Mutating a nanobody against dTTP/UTP pyrophosphatase

The target is dTTP/UTP pyrophosphatase from Alkaliphilus metalliredigens.

Target sequence: MERLILASNSPRRKEILQNLHVKFDIIVSDVDEVFNEKDHPAKIVETLAYLKAEDVANRIDRDAIIIGADTIVVKNGIIGKPKNKQDARDILRTLSGDVHEVITGIVVLDTSSGYTVIDHVVTEVYMKKITDEEIERYIATGEPMDKAGAYGIQGRAAVFVEKIVGDYYNVVGLPICKLGEVLHKHFHINLL

Starting nanobody, numbered sequentially rather than by an antibody scheme: QVQLVESGGGLVQAGGSLRLSCAASGFTFSNFAMAWFRRAPGKEREFVAAISARRGITYYTDSVKGRFTISRDHAKNTVSLQMNSLRPEDTAVYYCARIYIRGGEVEGVPFDYWGQGTRVTVSA

The two are predicted to dock like this:
Amino acid sequence: MERLILASNSPRRKEILQNLHVKFDIIVSDVDEVFNEKDHPAKIVETLAYLKAEDVANRIDRDAIIIGADTIVVKNGIIGKPKNKQDARDILRTLSGDVHEVITGIVVLDTSSGYTVIDHVVTEVYMKKITDEEIERYIATGEPMDKAGAYGIQGRAAVFVEKIVGDYYNVVGLPICKLGEVLHKHFHINLL
Amino acid sequence: QVQLVESGGGLVQAGGSLRLSCAASGFTFSNFAMAWFRRAPGKEREFVAAISARRGITYYTDSVKGRFTISRDHAKNTVSLQMNSLRPEDTAVYYCARIYIRGGEVEGVPFDYWGQGTRVTVSA
Repeated sequence: MERLILASNSPRRKEILQNLHVKFDIIVSDVDEVFNEKDHPAKIVETLAYLKAEDVANRIDRDAIIIGADTIVVKNGIIGKPKNKQDARDILRTLSGDVHEVITGIVVLDTSSGYTVIDHVVTEVYMKKITDEEIERYIATGEPMDKAGAYGIQGRAAVFVEKIVGDYYNVVGLPICKLGEVLHKHFHINLL
Repeated sequence: QVQLVESGGGLVQAGGSLRLSCAASGFTFSNFAMAWFRRAPGKEREFVAAISARRGITYYTDSVKGRFTISRDHAKNTVSLQMNSLRPEDTAVYYCARIYIRGGEVEGVPFDYWGQGTRVTVSA
């Protein structure tokens, strides 16, 4: 059993940590993602990230450093996963030719002490104008349906993103630069 | 659901002792820090003592150091506060809390959980 636990089933978050050759276990959280939609987006992602780490802390009885995360897309409100293909079209049209934010909350919880760091990272994403034909071809790939904002920057939607201002890995789903700083400063763990 | 139930409060004369107890349920007790807070009449809730999760490191506010001892029992899922050399200024409702020991900046999200409280009255 490893000291580090990723409290997430996200393949993208798993891959980021794996590519650093970090030893860790995965324990999937099972929490209702309940939040007040009127709360500031940063508070929402910090709350949801904490609830995920807390749930894992309630499933183990040992020393561990638990990493929770939650990622949202924000443009005039929170944009979740598309409910169906029509919703995916509507979302992509909303993001087209404009800027939106991707916000990830992170939590690092130490079960030995109860010491916990909670933080968030914001990245601005600028999309080109996306034609209706491009939207249909992208939806046909199936990629949009399990992703907040109906797109994934690592995949076929890479051709839609003109630039970002901020951490690329935050858009993927795990702001590894900030996480590395938190682990080093507060938990004396070096990712590199 | 996190539940914290305090007991052991009462009336005691100055110089006396009381032992408070807190029964915890609904979470993996050993993995979370616990604390005692108190609220005196007409005042805000203030920190009294805390104990870290599995490591059991203790922390005290200055006014209780040397008089109060916080402890926890992982087998019984209880936190205790032994209060010795009590003073009238210790009169308050005492609350058990599950807390996290914070590092870094937070947008003010409250993750602390509280019991109902137990009253301690210290007569002159």

Nothing here was measured; all structures and effects on binding are a model's predictions.

The first candidate puts isoleucine in place of Tyr100, leucine in place of Ile101, tyrosine in place of Arg102 and glutamate in place of Gly103, all in the binder's CDR3 loop. Compared with the starting design, it is predicted to enhance affinity greatly. Ile100 stays against target Thr116 and exchanges Ile118 for Tyr50, while Leu101 keeps the backbone hydrogen bonds to target Gly114 and Thr116. Where Arg102 only grazed the target, Tyr102 rests on its Tyr115 and Val117. Glu103 trades a backbone bond to target Thr116 for one to Tyr115 and reaches His186. Better coverage of the strand's nonpolar side chains may explain the gain, though no mutation can be singled out. This becomes the best design so far.

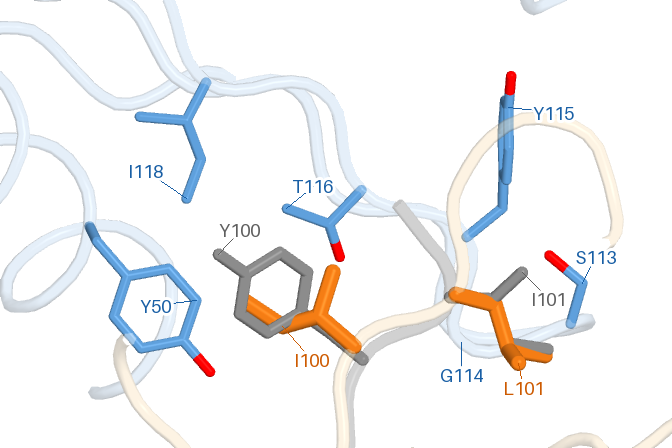
Leucine in place of Ile101 and isoleucine in place of Tyr100, with old side chains gray, new ones orange and target residues, including Tyr50 and Thr116, blue. Each close-up shows one of several predicted models, with close polar atoms joined by dashes; the text counts only contacts that most of the models share.

Introduced together, phenylalanine in place of Ile100, isoleucine in place of Leu101, leucine in place of Tyr102 and glutamate in place of Phe111 give a predicted affinity that is severely compromised. No reliable binding arrangement emerges, so the new contacts are unknown. Phe111 had covered target Thr47, Tyr50 and Ile118, and a charge plausibly suits that largely nonpolar patch poorly. The mutations are dropped.

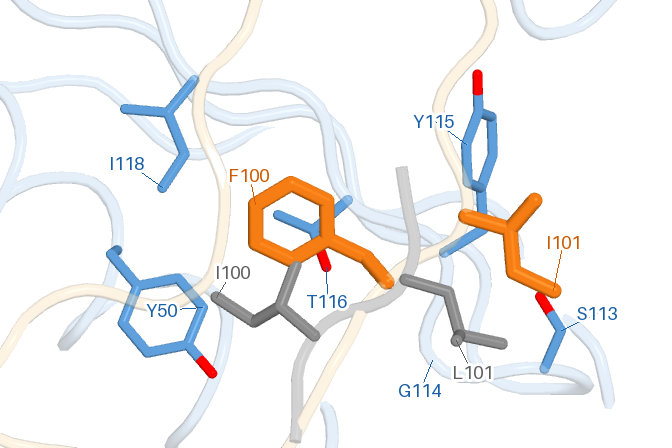
Phenylalanine in place of Ile100 and isoleucine in place of Leu101, with target Tyr50, Tyr115 and Thr116.

With tryptophan in place of Ser30, isoleucine in place of Phe32, histidine in place of Leu101 and glutamate in place of Gly104, the binder is expected to grip the target far worse. It shifts on the surface. In CDR1, position 30 hydrogen-bonds to target Asn58 instead of Asp61, and position 32 leaves target Glu54, Ala57 and Asn58 for Tyr50. The backbone at 101 slides along the target strand to pair with Thr116 and Ile118, while Glu104 finds a salt bridge to target Lys178 but approaches the like-charged Asp119. The new contacts apparently cannot replace the old, and none of the mutations is kept.

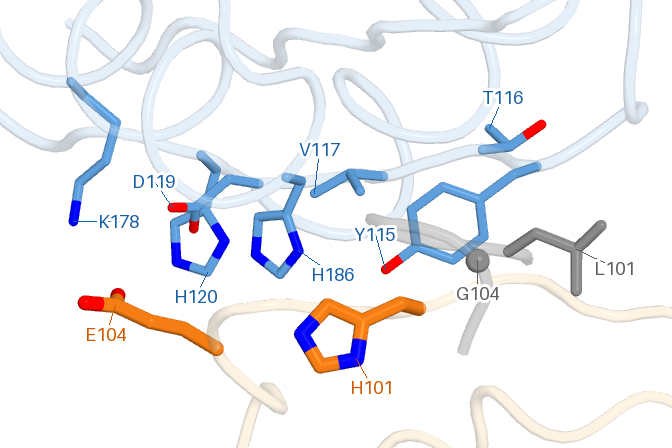
Histidine in place of Leu101 and glutamate in place of Gly104, with target Tyr115, Asp119 and Lys178 and the earlier binder superposed on the new pose.

Threonine in place of Ala33 and methionine in place of Ile100, compared with the best design so far, are predicted to reduce affinity. Position 33 remains marginal to the interface, and Met100 adds target Ile118 to its partners. In CDR2, however, Ser52, Ala53 and Arg55 lose their packing against target Ser112 and Ser113, suggesting that one loop gains at another's expense. The candidate is set aside.

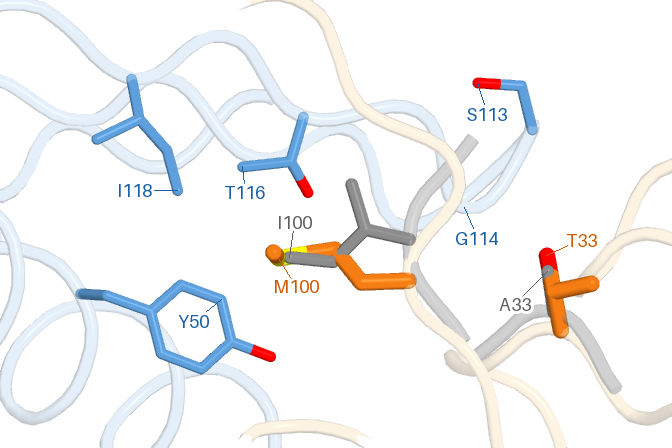
Methionine in place of Ile100 and threonine in place of Ala33, with target Tyr50, Ser113 and Ile118.

Asparagine in place of Phe32 and leucine in place of Arg55 give a computed affinity that is badly compromised. The model cannot place this binder with confidence. Phe32 had lain on the target helix at Glu54, Ala57 and Asn58, and Arg55 against target Ser112. Losing the ring, setting leucine beside a polar loop, or both could be responsible, and neither mutation is retained.

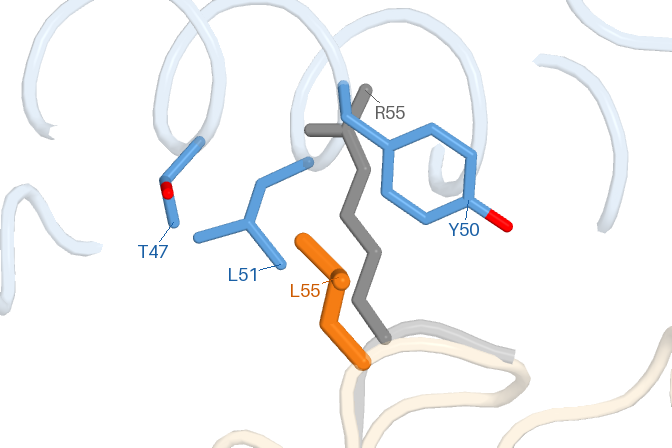
Leucine in place of Arg55, with target Thr47, Tyr50 and Leu51 and the earlier binder superposed on the new pose.

With glutamate in place of Arg55 and serine in place of Val109, the binder is predicted to grip the target better. Glu55 keeps the backbone pairing with target Ser112, adds a hydrogen bond to that serine and also touches Ser113. Position 109 has no lasting contact before or after, so the carboxylate, a good acceptor for a hydroxyl, is the likelier cause, although it is not tested alone. Both mutations are carried forward.

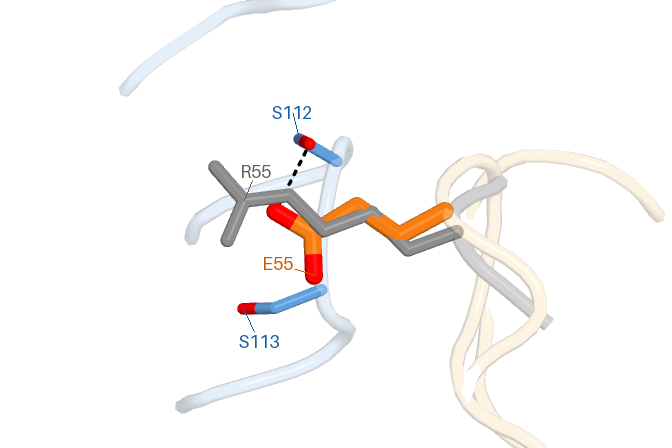
Glutamate in place of Arg55, with target Ser112 and Ser113.

Methionine in place of Arg54 and serine in place of Glu55 are predicted to reduce affinity sharply relative to the best design so far. Arg54 had formed salt bridges with target Asp61 and Asp63 and lain along the surrounding loops, whereas neutral Met54 retains only the backbone bond to target Ser112. Ser55 still hydrogen-bonds to that serine but loses the glutamate's packing. The acidic loop probably needs a positive partner, and the candidate is discarded.

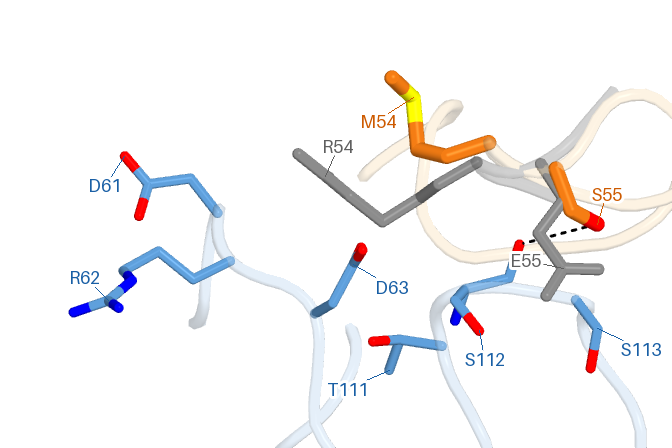
Methionine in place of Arg54 and serine in place of Glu55, with target Asp61, Asp63 and Ser112.

Introduced into the binder, glycine in place of Ala53 and phenylalanine in place of Ile100 give a much weaker modelled affinity. Gly53 keeps its backbone bond to target Ser113 but has no side chain to rest there, and nearby Glu55 loses a hydrogen bond to target Ser112. Phe100 adds contact with target Ile118. A looser CDR2 or an overly bulky ring could account for the loss, and both mutations are left behind.

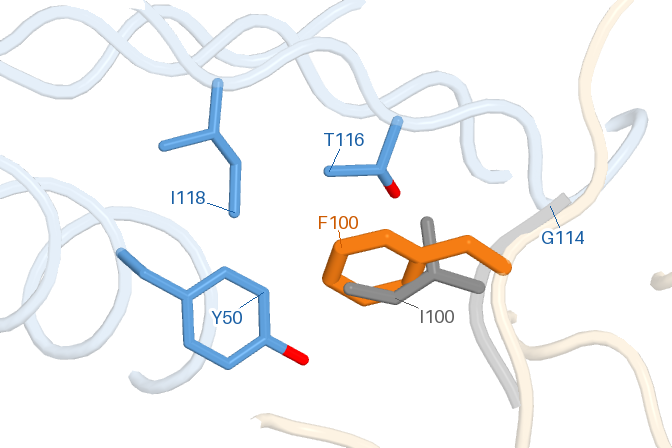
Phenylalanine in place of Ile100, with target Tyr50, Thr116 and Ile118.

With leucine in place of Ala33 and tyrosine in place of Leu101, the binder is expected to hold the target less well. Leu33, like the alanine, hardly meets the target. Tyr101 keeps the backbone bond to target Thr116 but loses the one to Gly114, along with the leucine's fit against Gly114 and Tyr115. A ring may sit awkwardly on this strand. The best design so far is unchanged.

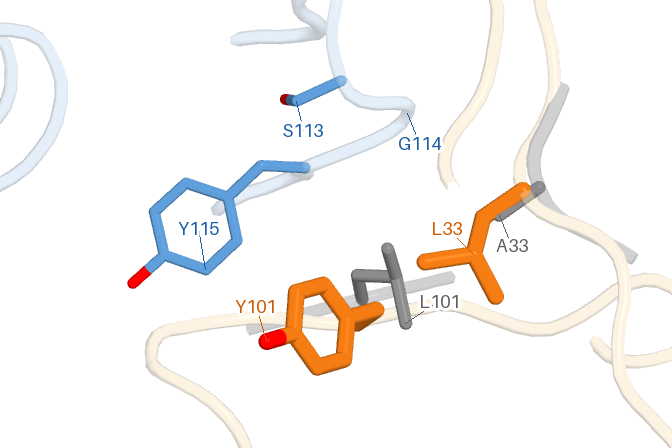
Tyrosine in place of Leu101 and leucine in place of Ala33, with target Ser113, Gly114 and Tyr115.

Tyrosine in place of Thr28, histidine in place of Arg98, glutamine in place of Ile100 and tryptophan in place of Leu101 are predicted to reduce affinity greatly. Tyr28 gains a hydrogen bond to target Asp61, and Gln100 gains one to target Tyr50. The shorter His98, however, loses the salt bridge to target Glu54, and Trp101 loses the backbone bond to target Gly114, as histidine and tyrosine did there. The losses seem to outweigh the gains, and the candidate goes no further.

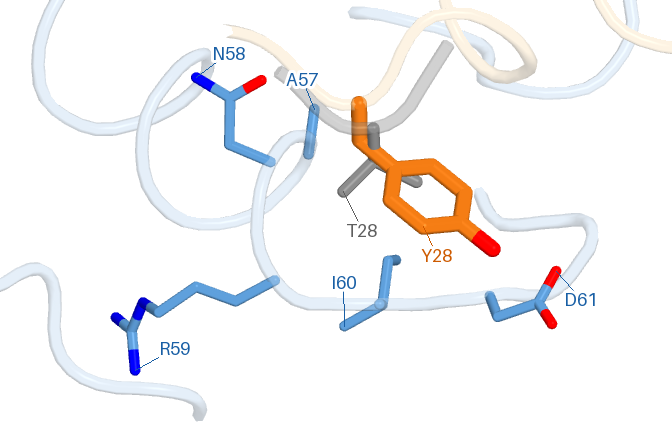
Tyrosine in place of Thr28, with target Asn58 and Asp61.

Together, serine in place of Ala53, arginine in place of Glu105, aspartate in place of Gly108 and asparagine in place of Asp112 give a predicted affinity that is slightly improved. Ser53 preserves the alanine's contacts with target Ser113, and its hydroxyl adds hydrogen bonding to the target backbone from Thr111 to Gly114. A small polar group appears to suit this turn. The other mutated residues make no steady contact, though they could act indirectly. All four join the best design so far.

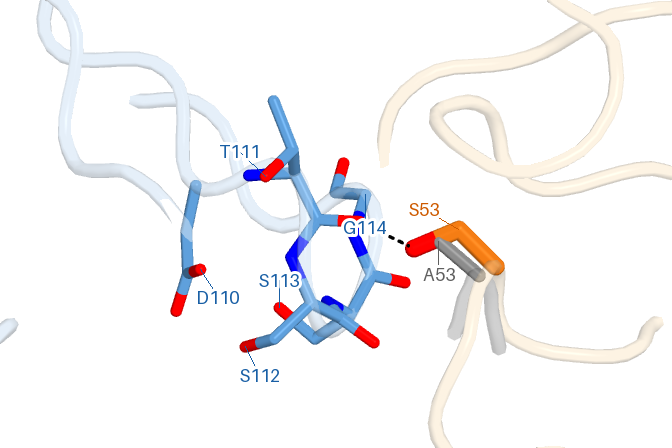
Serine in place of Ala53, with target Asp110 through Gly114.

With proline in place of Ile100 and glycine in place of Tyr102, the binder is computed to grip the target about as well as before. Pro100 stays on target Thr116 and exchanges Tyr50 for Ile118, while Gly102 gives up the ring's contacts with target Val117 and His186. New packing of binder Phe111 against target Glu46, and binder Tyr113 against target Glu54, may compensate. Tyr102 thus seems dispensable in this setting, but the mutations are not adopted.

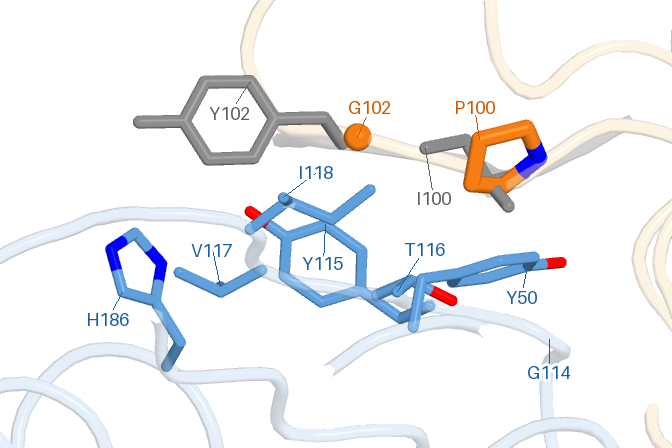
Proline in place of Ile100 and glycine in place of Tyr102, with target Tyr50, Thr116, Val117 and His186.

Isoleucine in place of both Gly104 and Phe111, compared with the best design so far, is predicted to reduce affinity. Ile104 finds no stable partner, and Ile111 reaches target Tyr50 and Ile118 but no longer Thr47. Binder Leu101 also loses its backbone bond to target Thr116. Either the smaller side chain at 111 or lost flexibility at 104 could unsettle CDR3, and neither mutation is kept.

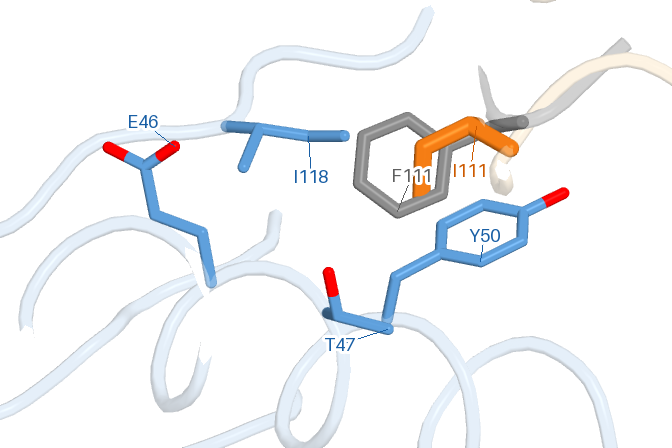
Isoleucine in place of Phe111, with target Thr47, Tyr50 and Ile118.

Asparagine in place of Ser53 and lysine in place of Tyr113 give an expected affinity that is heavily compromised. Asn53 hydrogen-bonds only to the backbone of target Thr111, and neighboring binder Arg54 loses its hold on target Ser112, as though the larger side chain crowds the turn. Lys113, despite its complementary charge, merely brushes target Glu54, to which the tyrosine had hydrogen-bonded. The candidate is dropped.

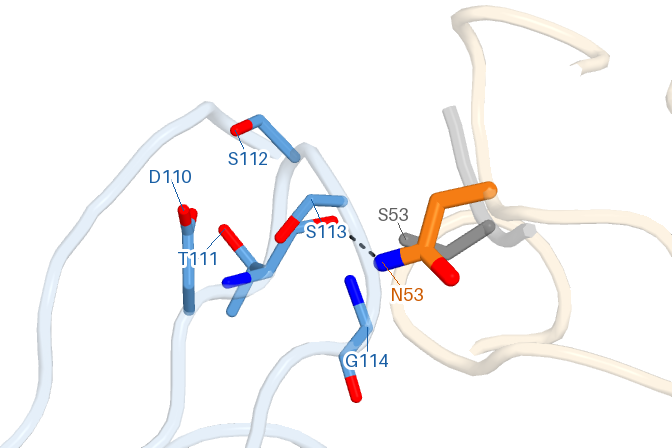
Asparagine in place of Ser53, with target Asp110 through Gly114.

With glycine in place of Thr28 and lysine in place of Arg98, the binder's predicted grip is about the same. Gly28 loses the threonine's side-chain contacts but keeps the backbone bond to target Asn58. Lys98 loses the hydrogen bond to target Tyr50 but keeps the salt bridge to Glu54. Hydrogen bonds from binder Ser30 and Tyr113 also disappear, suggesting that the retained interactions matter more. Neither mutation is carried forward.

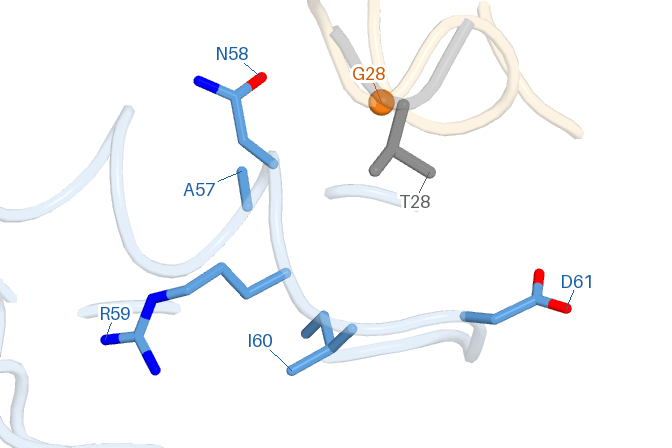
Glycine in place of Thr28, with target Asn58 and Asp61.

The best design overall is the eleventh candidate, which includes the mutations of the first and sixth and is predicted to bind far better than the starting nanobody.

Final sequence: QVQLVESGGGLVQAGGSLRLSCAASGFTFSNFAMAWFRRAPGKEREFVAAISSREGITYYTDSVKGRFTISRDHAKNTVSLQMNSLRPEDTAVYYCARIILYEGRVEDSPFNYWGQGTRVTVSA

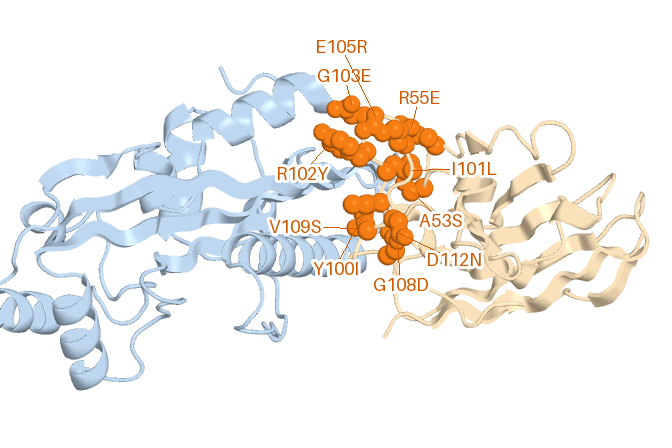
The final complex, with the target pale blue, the binder pale orange and side chains that differ from the start as orange spheres.

The predictions favor a binder whose backbone pairs with the target between Ser112 and Thr116. In CDR2, they prefer a small hydroxyl side chain at 53, arginine at 54 facing target Asp61 and Asp63, and glutamate at 55 beside target Ser112. In CDR3, they prefer a compact nonpolar residue at 100, leucine at 101, a long positive side chain at 98 for target Glu54, and phenylalanine at 111 over target Thr47, Tyr50 and Ile118. In CDR1, they favor keeping Phe32 against the target helix. The binder's side chains at 28 and 102 appear more negotiable.

The predictions disfavor aromatic residues at binder position 101, long or bulky ones at 100, glycine or asparagine at 53, loss of the positive charge at 54 or 98, and removal of the rings at 32 and 111. Because every candidate combines mutations, each of these preferences remains an inference.